# Refining a minibinder against a corrinoid adenosyltransferase

The surface covered by this 88-residue minibinder was a mostly helical face of the corrinoid adenosyltransferase from Psychrilyobacter, where aromatic side chains lay among charged and polar ones. Two binder helices and the loop between them rested against it.

Target sequence: MLKINYMIEAKGVIDELNCHLGKAAAMAKIDLPEVVEEVIEIQKNNFLVSYSLNNKTKITSKNISFLENKEKKYKEIVGKFDGFILQGGSLLGAEIHIARAVNRRLFRQVTYCSATGIHVDGVIFDYLNKLSNYLFILSKYINHRLGVEEIKVYGEQ

Starting binder: MEKLSKAEKVRFILADILLQYLEARNEQGYIDKKLVKKAVKLFLKVIDAVSKGEDKKKFKEFLDEFVEFFAKKGDADEFKKFLKELLK

The two are predicted to dock like this:
């Protein structure tokens, strides 16, 4: 009961994540076609994450490097982040922020899954963390390309 | 029967500690990848030791390393004592 519940929940969150990414890819076909292929590639990688829970690990450093290379490119374009933003901007950017939030929940679910005694390779955690960082930068890149300003929050807190 | 064993309780406590540690260092969705890698590696190492009933000396070493990494300054000794009593 305990082990199966956490694994089922983690796989359900992966499905939810891929649903949001699928919507983002559909929106991007119109709004910013250049990002469609990488978003679909991430959906495919997330199937590998789902398979890798209590199974042979299918995520490798290649999957992480794919995200790292894209993140580096987009960081150079959008520049440094200096303070907090409200999650939003364009509709596509907002959808990517939703996907990021779901991915952060997935990281927690996979952590608890591991705690039940289900084998989860360390590279899965590395991938999910990198995906979170990438999705944040991707949302900023999308808003930059679409000419939509992000709402800044005052940094004293 | 849904009663957690001692080992299961400890493993969930370790998971909660990891997640709280990482969330405290979350800069609006950005967490340093080297930090995450080190924290997760240590978490998995200790979780495995709890699960397999490693020899007493190795488990103590892993637990000490975990506590020093995750505990607040000044709280480490009390935290070690708590975890050791829980696993007893």
């Amino acid at each position: 009961m305990l082990k199966i519940n956490y694994m089922i929940e983690a796989k359900g969150v992966i499905d939810e994540l891929n649903c949001h990414l699928g919507k983002a890819a559909a929106m991007a076909k119109i709004d910013l076609p250049e990002v469609v292929e990488e978003v679909i590639e991430i959906q495919k990688n997330n199937f590998l994450v789902s398979y890798s829970l209590n199974n042979k690990t299918k995520i490798t450093s290649k999957n992480i490097s794919f995200l790292e290379n894209k993140e580096k490119k987009y960081k150079e374009i959008v520049g440094k982040f200096d303070g907090f933003i409200l999650q939003g901007g364009s509709l596509l950017g907002a959808e990517i922020h939703i996907a990021r939030a779901v991915n952060r929940r997935l990281f927690r679910q996979v952590t608890y899954c591991s705690a039940t005694g289900i084998h989860v390779d360390g590279v899965i955690f590395d991938y999910l963390n990198k995906l979170s960082n990438y999705l944040f930068i991707l949302s900023k890149y999308i808003n930059h390309r679409l000419g939509v300003e992000e709402i800044k929050v005052y940094g004293e807190q | 029967m849904e009663k957690l064993s001692k080992a299961e309780k400890v493993r969930f406590i370790l998971a909660d500690i990891l997640l709280q540690y990482l969330e405290a260092r979350n800069e609006q969705g950005y967490i340093d990848k080297k930090l995450v890698k080190k924290a997760v590696k240590l978490f998995l190492k200790v979780i495995d030791a709890v699960s397999k009933g490693e020899d007493k000396k190795k488990f103590k070493e892993f637990l000490d390393e975990f506590v020093e990494f995750f505990a607040k300054k000044g709280d480490a000794d009390e935290f070690k004592k708590f975890l050791k009593e829980l696993l007893k």

All structures and outcomes here came from computation, and none from experiment. Each trial modified the running best, initially the starting binder. Substituted residues belong to the binder, and the partners they touch belong to the target.

## Trial 1: Leu18Ala and Gln28Met

Leu18, in the first helix, grazed the target's Thr111. Gln28, in the loop, lay against Phe84 and Phe136 and hydrogen-bonded to the Ile85 backbone.

Following these substitutions, the complex was predicted to be far less stable, and the variant was dropped. No reliable pose emerged. Methionine cannot reproduce the amide's hydrogen bond, though shortening Leu18 may also have loosened the binder's own packing.

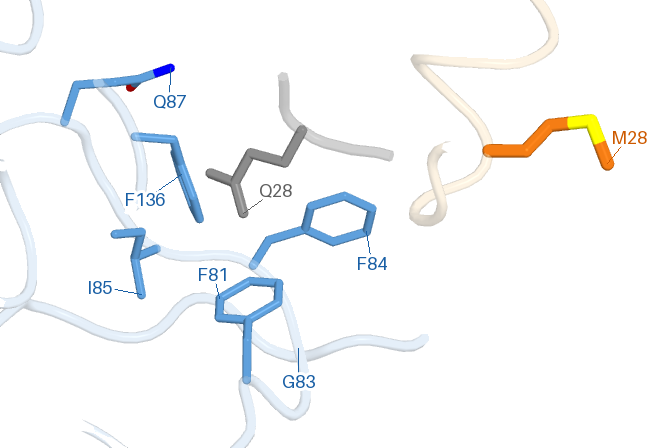
Gln28Met overlaid on the earlier pose near the target's Phe84, Ile85 and Phe136, with the old side chain gray, the new orange and target residues blue. Throughout, dashed lines are the polar contacts of just the one model drawn; only those that persist from model to model count as bonds in the text.

## Trial 2: Arg11Glu and Val36Phe

Arg11, in the first helix, touched the target's Ala115 and hydrogen-bonded to its backbone. Val36, in the second helix, rested on Asn129.

Against the running best, the variant was at a large predicted disadvantage, and its placement was uncertain. Glutamate cannot donate a hydrogen bond to a backbone carbonyl, and a rigid phenyl ring may have crowded Asn129.

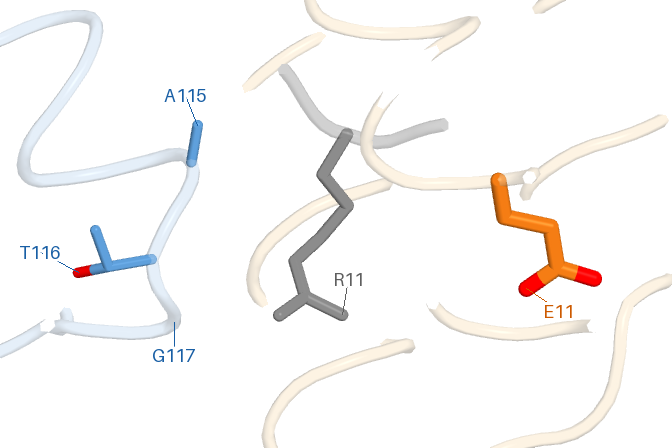
Arg11Glu overlaid on the earlier pose beside the target's Ala115, Thr116 and Gly117.

## Trial 3: Leu4Ile and Gln28Met

Leu4, near the binder's N-terminus, touched the target's Leu2, while Gln28 held Phe84, Ile85 and Phe136.

Under this pair, the modelled interface became much weaker, with no dependable binding mode. Two setbacks now shared Gln28Met, which cast suspicion on losing the amide, although that substitution was never tested alone.

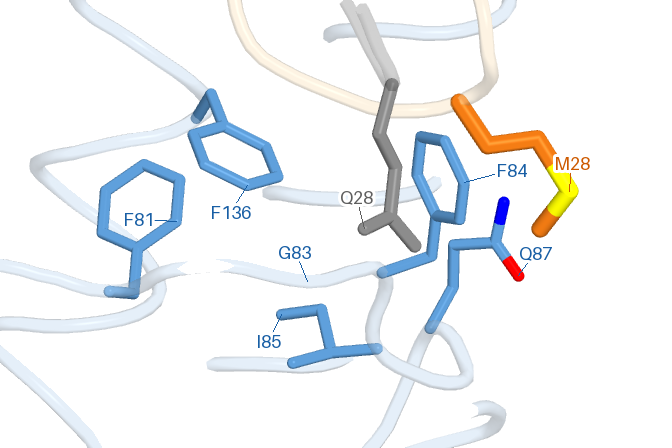
Gln28Met among the target's Phe84, Ile85 and Phe136.

## Trial 4: Asn26Asp and Leu44Tyr

Asn26, in the loop, brushed the target's Arg104, and Leu44, in the second helix, sat on Phe125.

The variant was logged as likely to bind far more loosely than the running best. Its position was unresolved. Aspartate might have been expected to suit an arginine, so the larger, more polar tyrosine was a plausible culprit, but the contacts could not settle this.

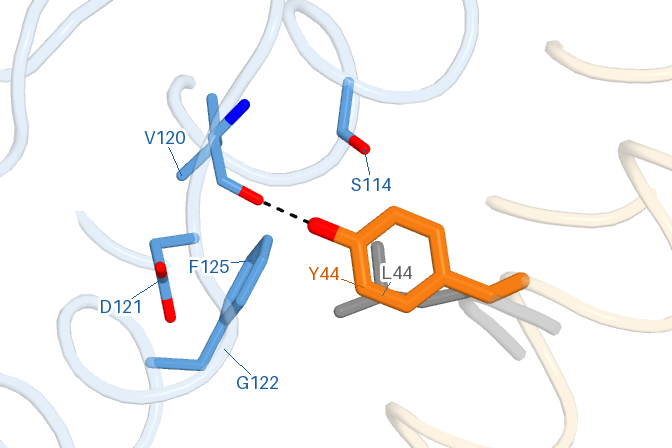
Leu44Tyr near the target's Val120, Gly122 and Phe125.

## Trial 5: Leu19Phe and Lys33Pro

Leu19, in the first helix, nestled among the target's Phe107, Arg108, Thr111 and Tyr112. Lys33, early in the second helix, formed a salt bridge with Glu68.

The pair was evaluated for binding, and the prediction was strongly unfavorable. No credible pose remained. Phenylalanine may have overfilled a snug site, and proline, which restricts the backbone, may have disturbed the helix start.

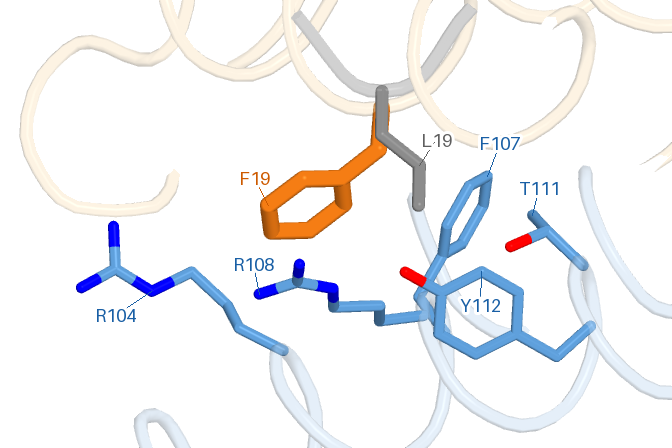
Leu19Phe beside the target's Phe107, Arg108, Thr111 and Tyr112.

## Trial 6: Asp16Lys and Val36Leu

Asp16, in the first helix, hydrogen-bonded to the target's Tyr112, and Val36 leaned on Asn129.

After these substitutions, the modelled complex was about equally stable, so the running best stayed. Lys16 found no lasting partner, while Leu36 kept Asn129 and reached Phe107. The binder's Glu8 and Lys37 gained salt bridges to the target's Lys3 and Asp126, respectively. These gains may have offset the lost hydrogen bond.

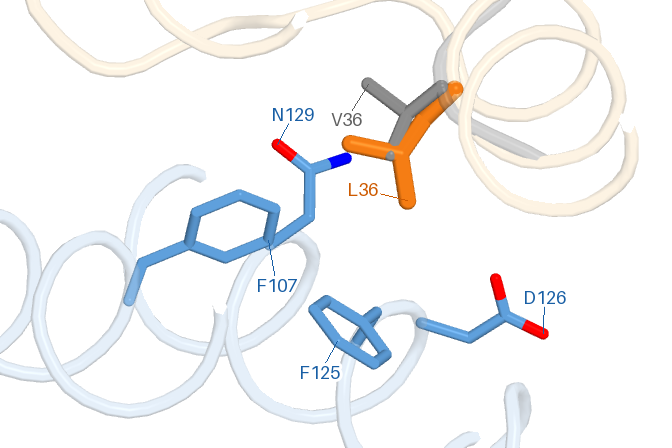
Val36Leu near the target's Phe107 and Asn129.

## Trial 7: Glu2Ala and Glu23Val

Glu2, at the binder's N-terminal end, touched the target's Met1. Glu23, in the first helix, formed a salt bridge with Arg104.

In predicted binding, the running best held a wide advantage. The variant had no trustworthy pose. Removing Arg104's acidic partner seemed the likelier cause, and valine is also a poorer helix former than glutamate.

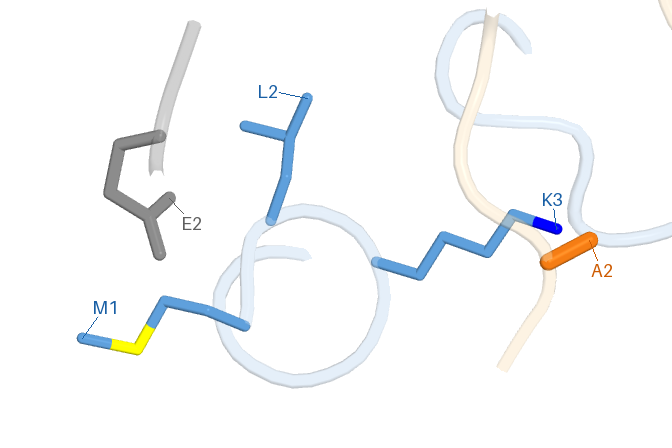
Glu2Ala overlaid on the earlier pose near the target's Met1, Leu2 and Lys3.

## Trial 8: Val36Thr and Phe43Gln

Both positions lay in the second helix, Val36 against the target's Asn129 and Phe43 against Thr111.

With this pair, the predicted interface weakened sharply, and the binder could not be placed reliably. Both replacements were more polar, and one removed a ring, so the helix probably lost useful hydrophobic packing.

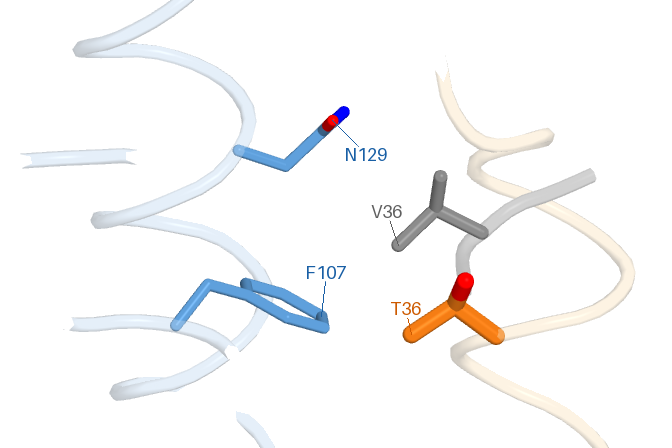
Val36Thr overlaid on the earlier pose beside the target's Phe107 and Asn129.

## Trial 9: Ala15Glu and Ile31Val

Ala15, in the first helix, sat against the target's Tyr112. Ile31, in the loop, hydrogen-bonded through its backbone to Asn133.

This variant went down as likely much looser than the running best, without a convincing pose. Valine leaves the backbone's bonding groups intact, so forcing a longer, charged glutamate against Tyr112 looked the more probable problem.

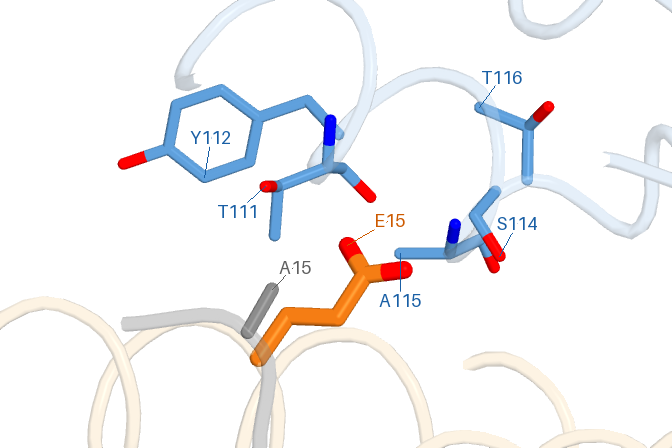
Ala15Glu overlaid on the earlier pose near the target's Thr111, Tyr112 and Ala115.

## Trial 10: Asp16Met and Leu19Ala

Asp16 supplied a hydrogen bond to the target's Tyr112, and Leu19 filled the space beside Phe107, Arg108, Thr111 and Tyr112.

The computed verdict on binding was heavily unfavorable, and no clear arrangement appeared. Since Asp16 had been replaced without net loss in trial 6, a cavity left by Leu19Ala was the more natural explanation.

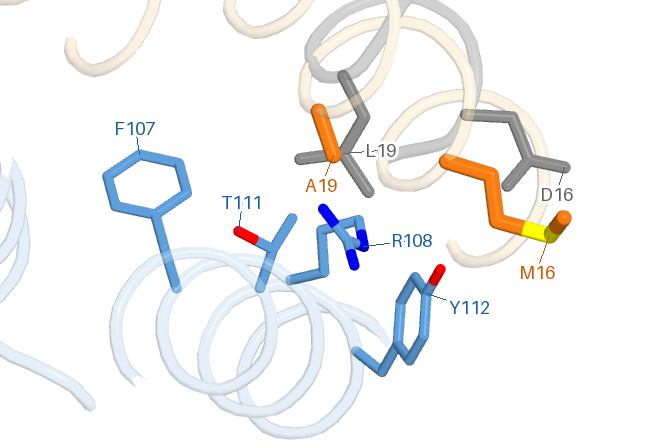
Leu19Ala and Asp16Met by the target's Phe107, Arg108, Thr111 and Tyr112.

## Trial 11: Ala15Met and Val36Met

Ala15 touched the target's Tyr112, and Val36 touched Asn129.

Following the two substitutions, predicted stability of the complex fell steeply, leaving the pose in doubt. Position 36 had accepted leucine, whereas both larger residues at position 15 accompanied setbacks, suggesting little room against Tyr112.

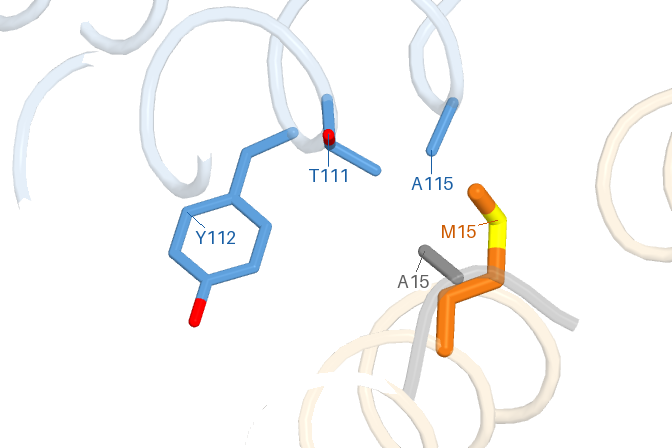
Ala15Met near the target's Thr111, Tyr112 and Ala115.

## Trial 12: Ile31Val and Lys41Arg

Ile31 made its backbone hydrogen bond to the target's Asn133. Lys41, in the second helix, had no persistent target contact.

Compared with the running best, the variant had the advantage in predicted binding, and both substitutions were carried forward. Val31 only skimmed Asn129 and Asn133. Arg41 lay against Gly122, hydrogen-bonded to its backbone and formed a salt bridge with Asp126. Arginine's broad guanidinium group can engage several acceptors at once, which plausibly explained the gain, though the two changes were not separated.

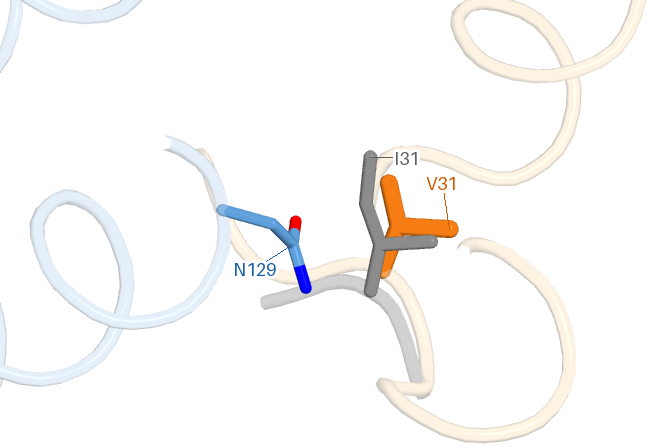
Ile31Val beside the target's Asn129.

## Trial 13: Gln28Asn and Phe43Tyr

In the updated design, Gln28 lay against the target's Phe84, Ile85 and Phe136 and hydrogen-bonded to the Ile85 backbone, while its own backbone bonded to Arg100. Phe43 rested on Thr111 and Ser114.

Under these substitutions, the modelled interface became stronger, and the variant became the running best. Asn28 kept both phenylalanine contacts and hydrogen-bonded to the Gly83 backbone. Tyr43 stayed on Thr111 and added hydrogen bonds to its backbone and to Ser114. Either could have helped: unlike methionine, asparagine preserved the amide, and unlike glutamine, tyrosine preserved the ring.

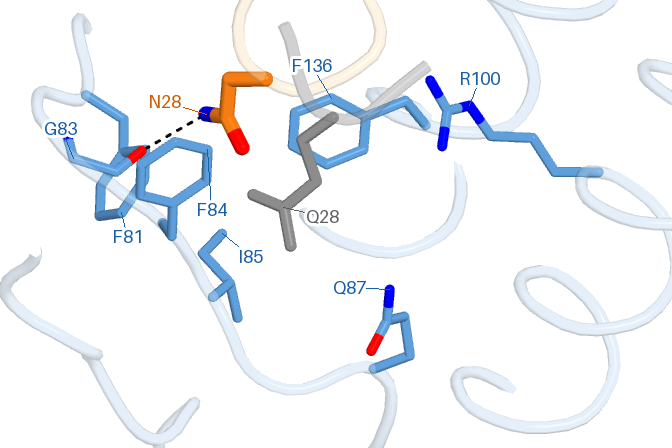
Gln28Asn among the target's Gly83, Phe84, Ile85, Arg100 and Phe136.

## Trial 14: Asn26Ser and Lys33Asp

Asn26 made only glancing contact with the target's Arg104, and Lys33 was paired with Glu68.

The variant was recorded as likely tighter than the running best and took its place. Ser26 hydrogen-bonded to Arg104. Asp33 gave up Glu68 but hydrogen-bonded to Asn129 and Asn133 and formed a salt bridge with Lys130. The binder's Asn28, Gly29 and Tyr30 also gained hydrogen bonds, to the target's Ile85, Arg104 and Glu71, respectively. Together, the two short polar side chains apparently seated the loop better.

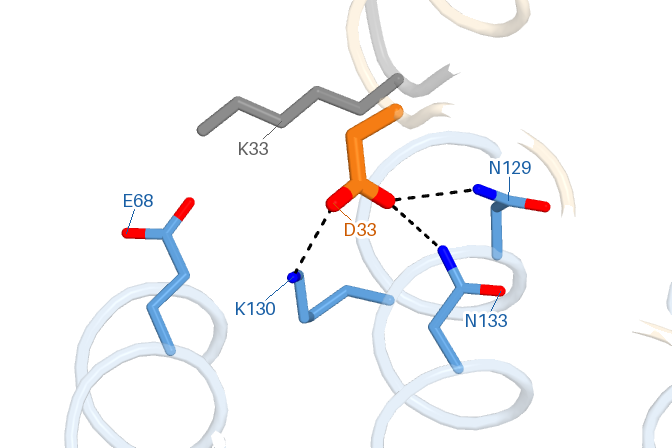
Lys33Asp near the target's Glu68, Asn129, Lys130 and Asn133.

## Trial 15: Leu19Ile and Leu22Met

Leu19 contacted the target's Phe107, Arg108, Thr111 and Tyr112, and Leu22, also in the first helix, touched Phe107.

Assessed for binding, the pair was predicted to be neutral and was not kept. Ile19 lost Phe107, while Met22 retained it. The binder's Glu23 gained a salt bridge to Arg108, but its Arg11 and Gly29 each lost a hydrogen bond, and its Asp33 came near the like-charged Glu68. Gains and losses seemingly balanced.

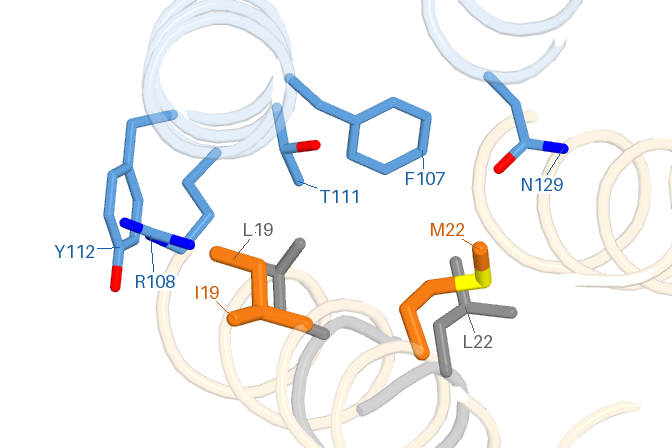
Leu19Ile and Leu22Met beside the target's Phe107, Arg108, Thr111 and Tyr112.

## Trial 16: Leu19Ile and Glu27Lys

Leu19 occupied the same site, and Glu27, in the loop, lay on the target's Phe84 and hydrogen-bonded to the Gly83 backbone.

With these substitutions, the complex was predicted to be about as stable as before, and the running best remained. Ile19 again lost Phe107, and Lys27 kept only Phe84. The binder's Arg11 lost its bond to Thr116, while its Glu23 again reached Arg108, perhaps compensating. Isoleucine, matching leucine in size, appeared tolerable here.

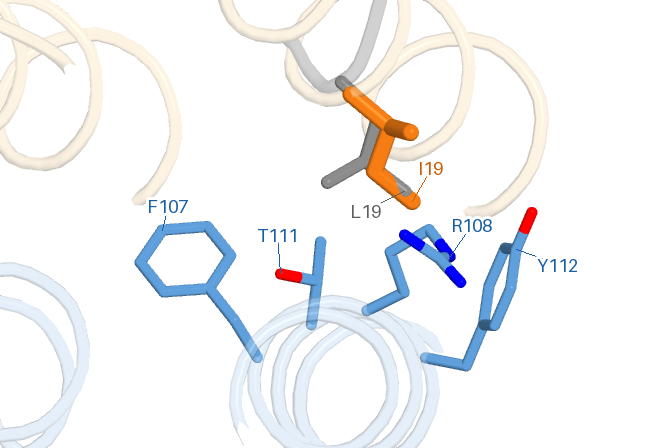
Leu19Ile among the target's Phe107, Arg108, Thr111 and Tyr112.

## What this target wants from a binder

The overall best came from trial 14 and carried Asn26Ser, Gln28Asn, Ile31Val, Lys33Asp, Lys41Arg and Phe43Tyr. It was predicted to bind far better than the start, with a confidently modelled interface.

Final binder: MEKLSKAEKVRFILADILLQYLEARSENGYVDDKLVKKAVRLYLKVIDAVSKGEDKKKFKEFLDEFVEFFAKKGDADEFKKFLKELLK

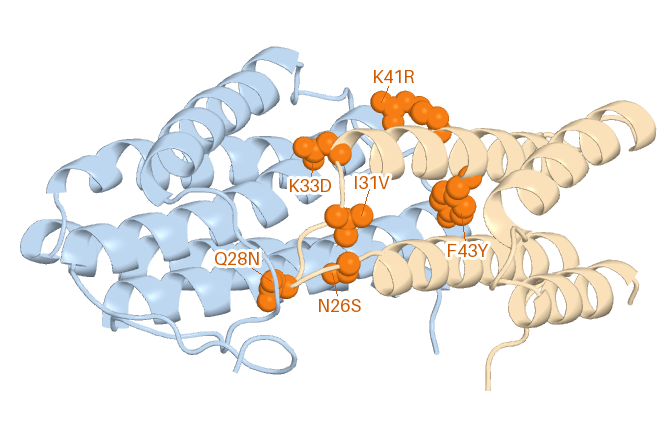
The whole final complex, with the target pale blue, the binder pale orange and side chains that differ from the start as orange spheres.

Along the binder's first helix, the predictions favored a small residue at 15 against the target's Tyr112 and a leucine-sized hydrophobe at 19. The binder's Phe12 and Leu22 extended this packing, flanked by Arg11 bonding to the target's backbone and Glu23 pairing with its Arg104.

In the loop, they favored serine at 26 for the target's Arg104 and a short amide at 28 for the backbone around Phe84, with the binder's Tyr30 reaching Glu71 and Lys75. In the second helix, they favored aspartate at 33 for Asn129, Lys130 and Asn133, valine or leucine at 36, arginine at 41 for Gly122 and Asp126, tyrosine at 43 for Thr111 and Ser114, and leucine at 44 for Phe125.

Because substitutions came in pairs, individual penalties remained inferences. Even so, the predictions argued against enlarging position 15, markedly resizing 19, removing the amide at 28 or the ring at 43, placing proline at 33, and losing the charges that Arg11 and Glu23 supplied. What they favored was preserving the hydrophobic fit while adding polar contacts around it.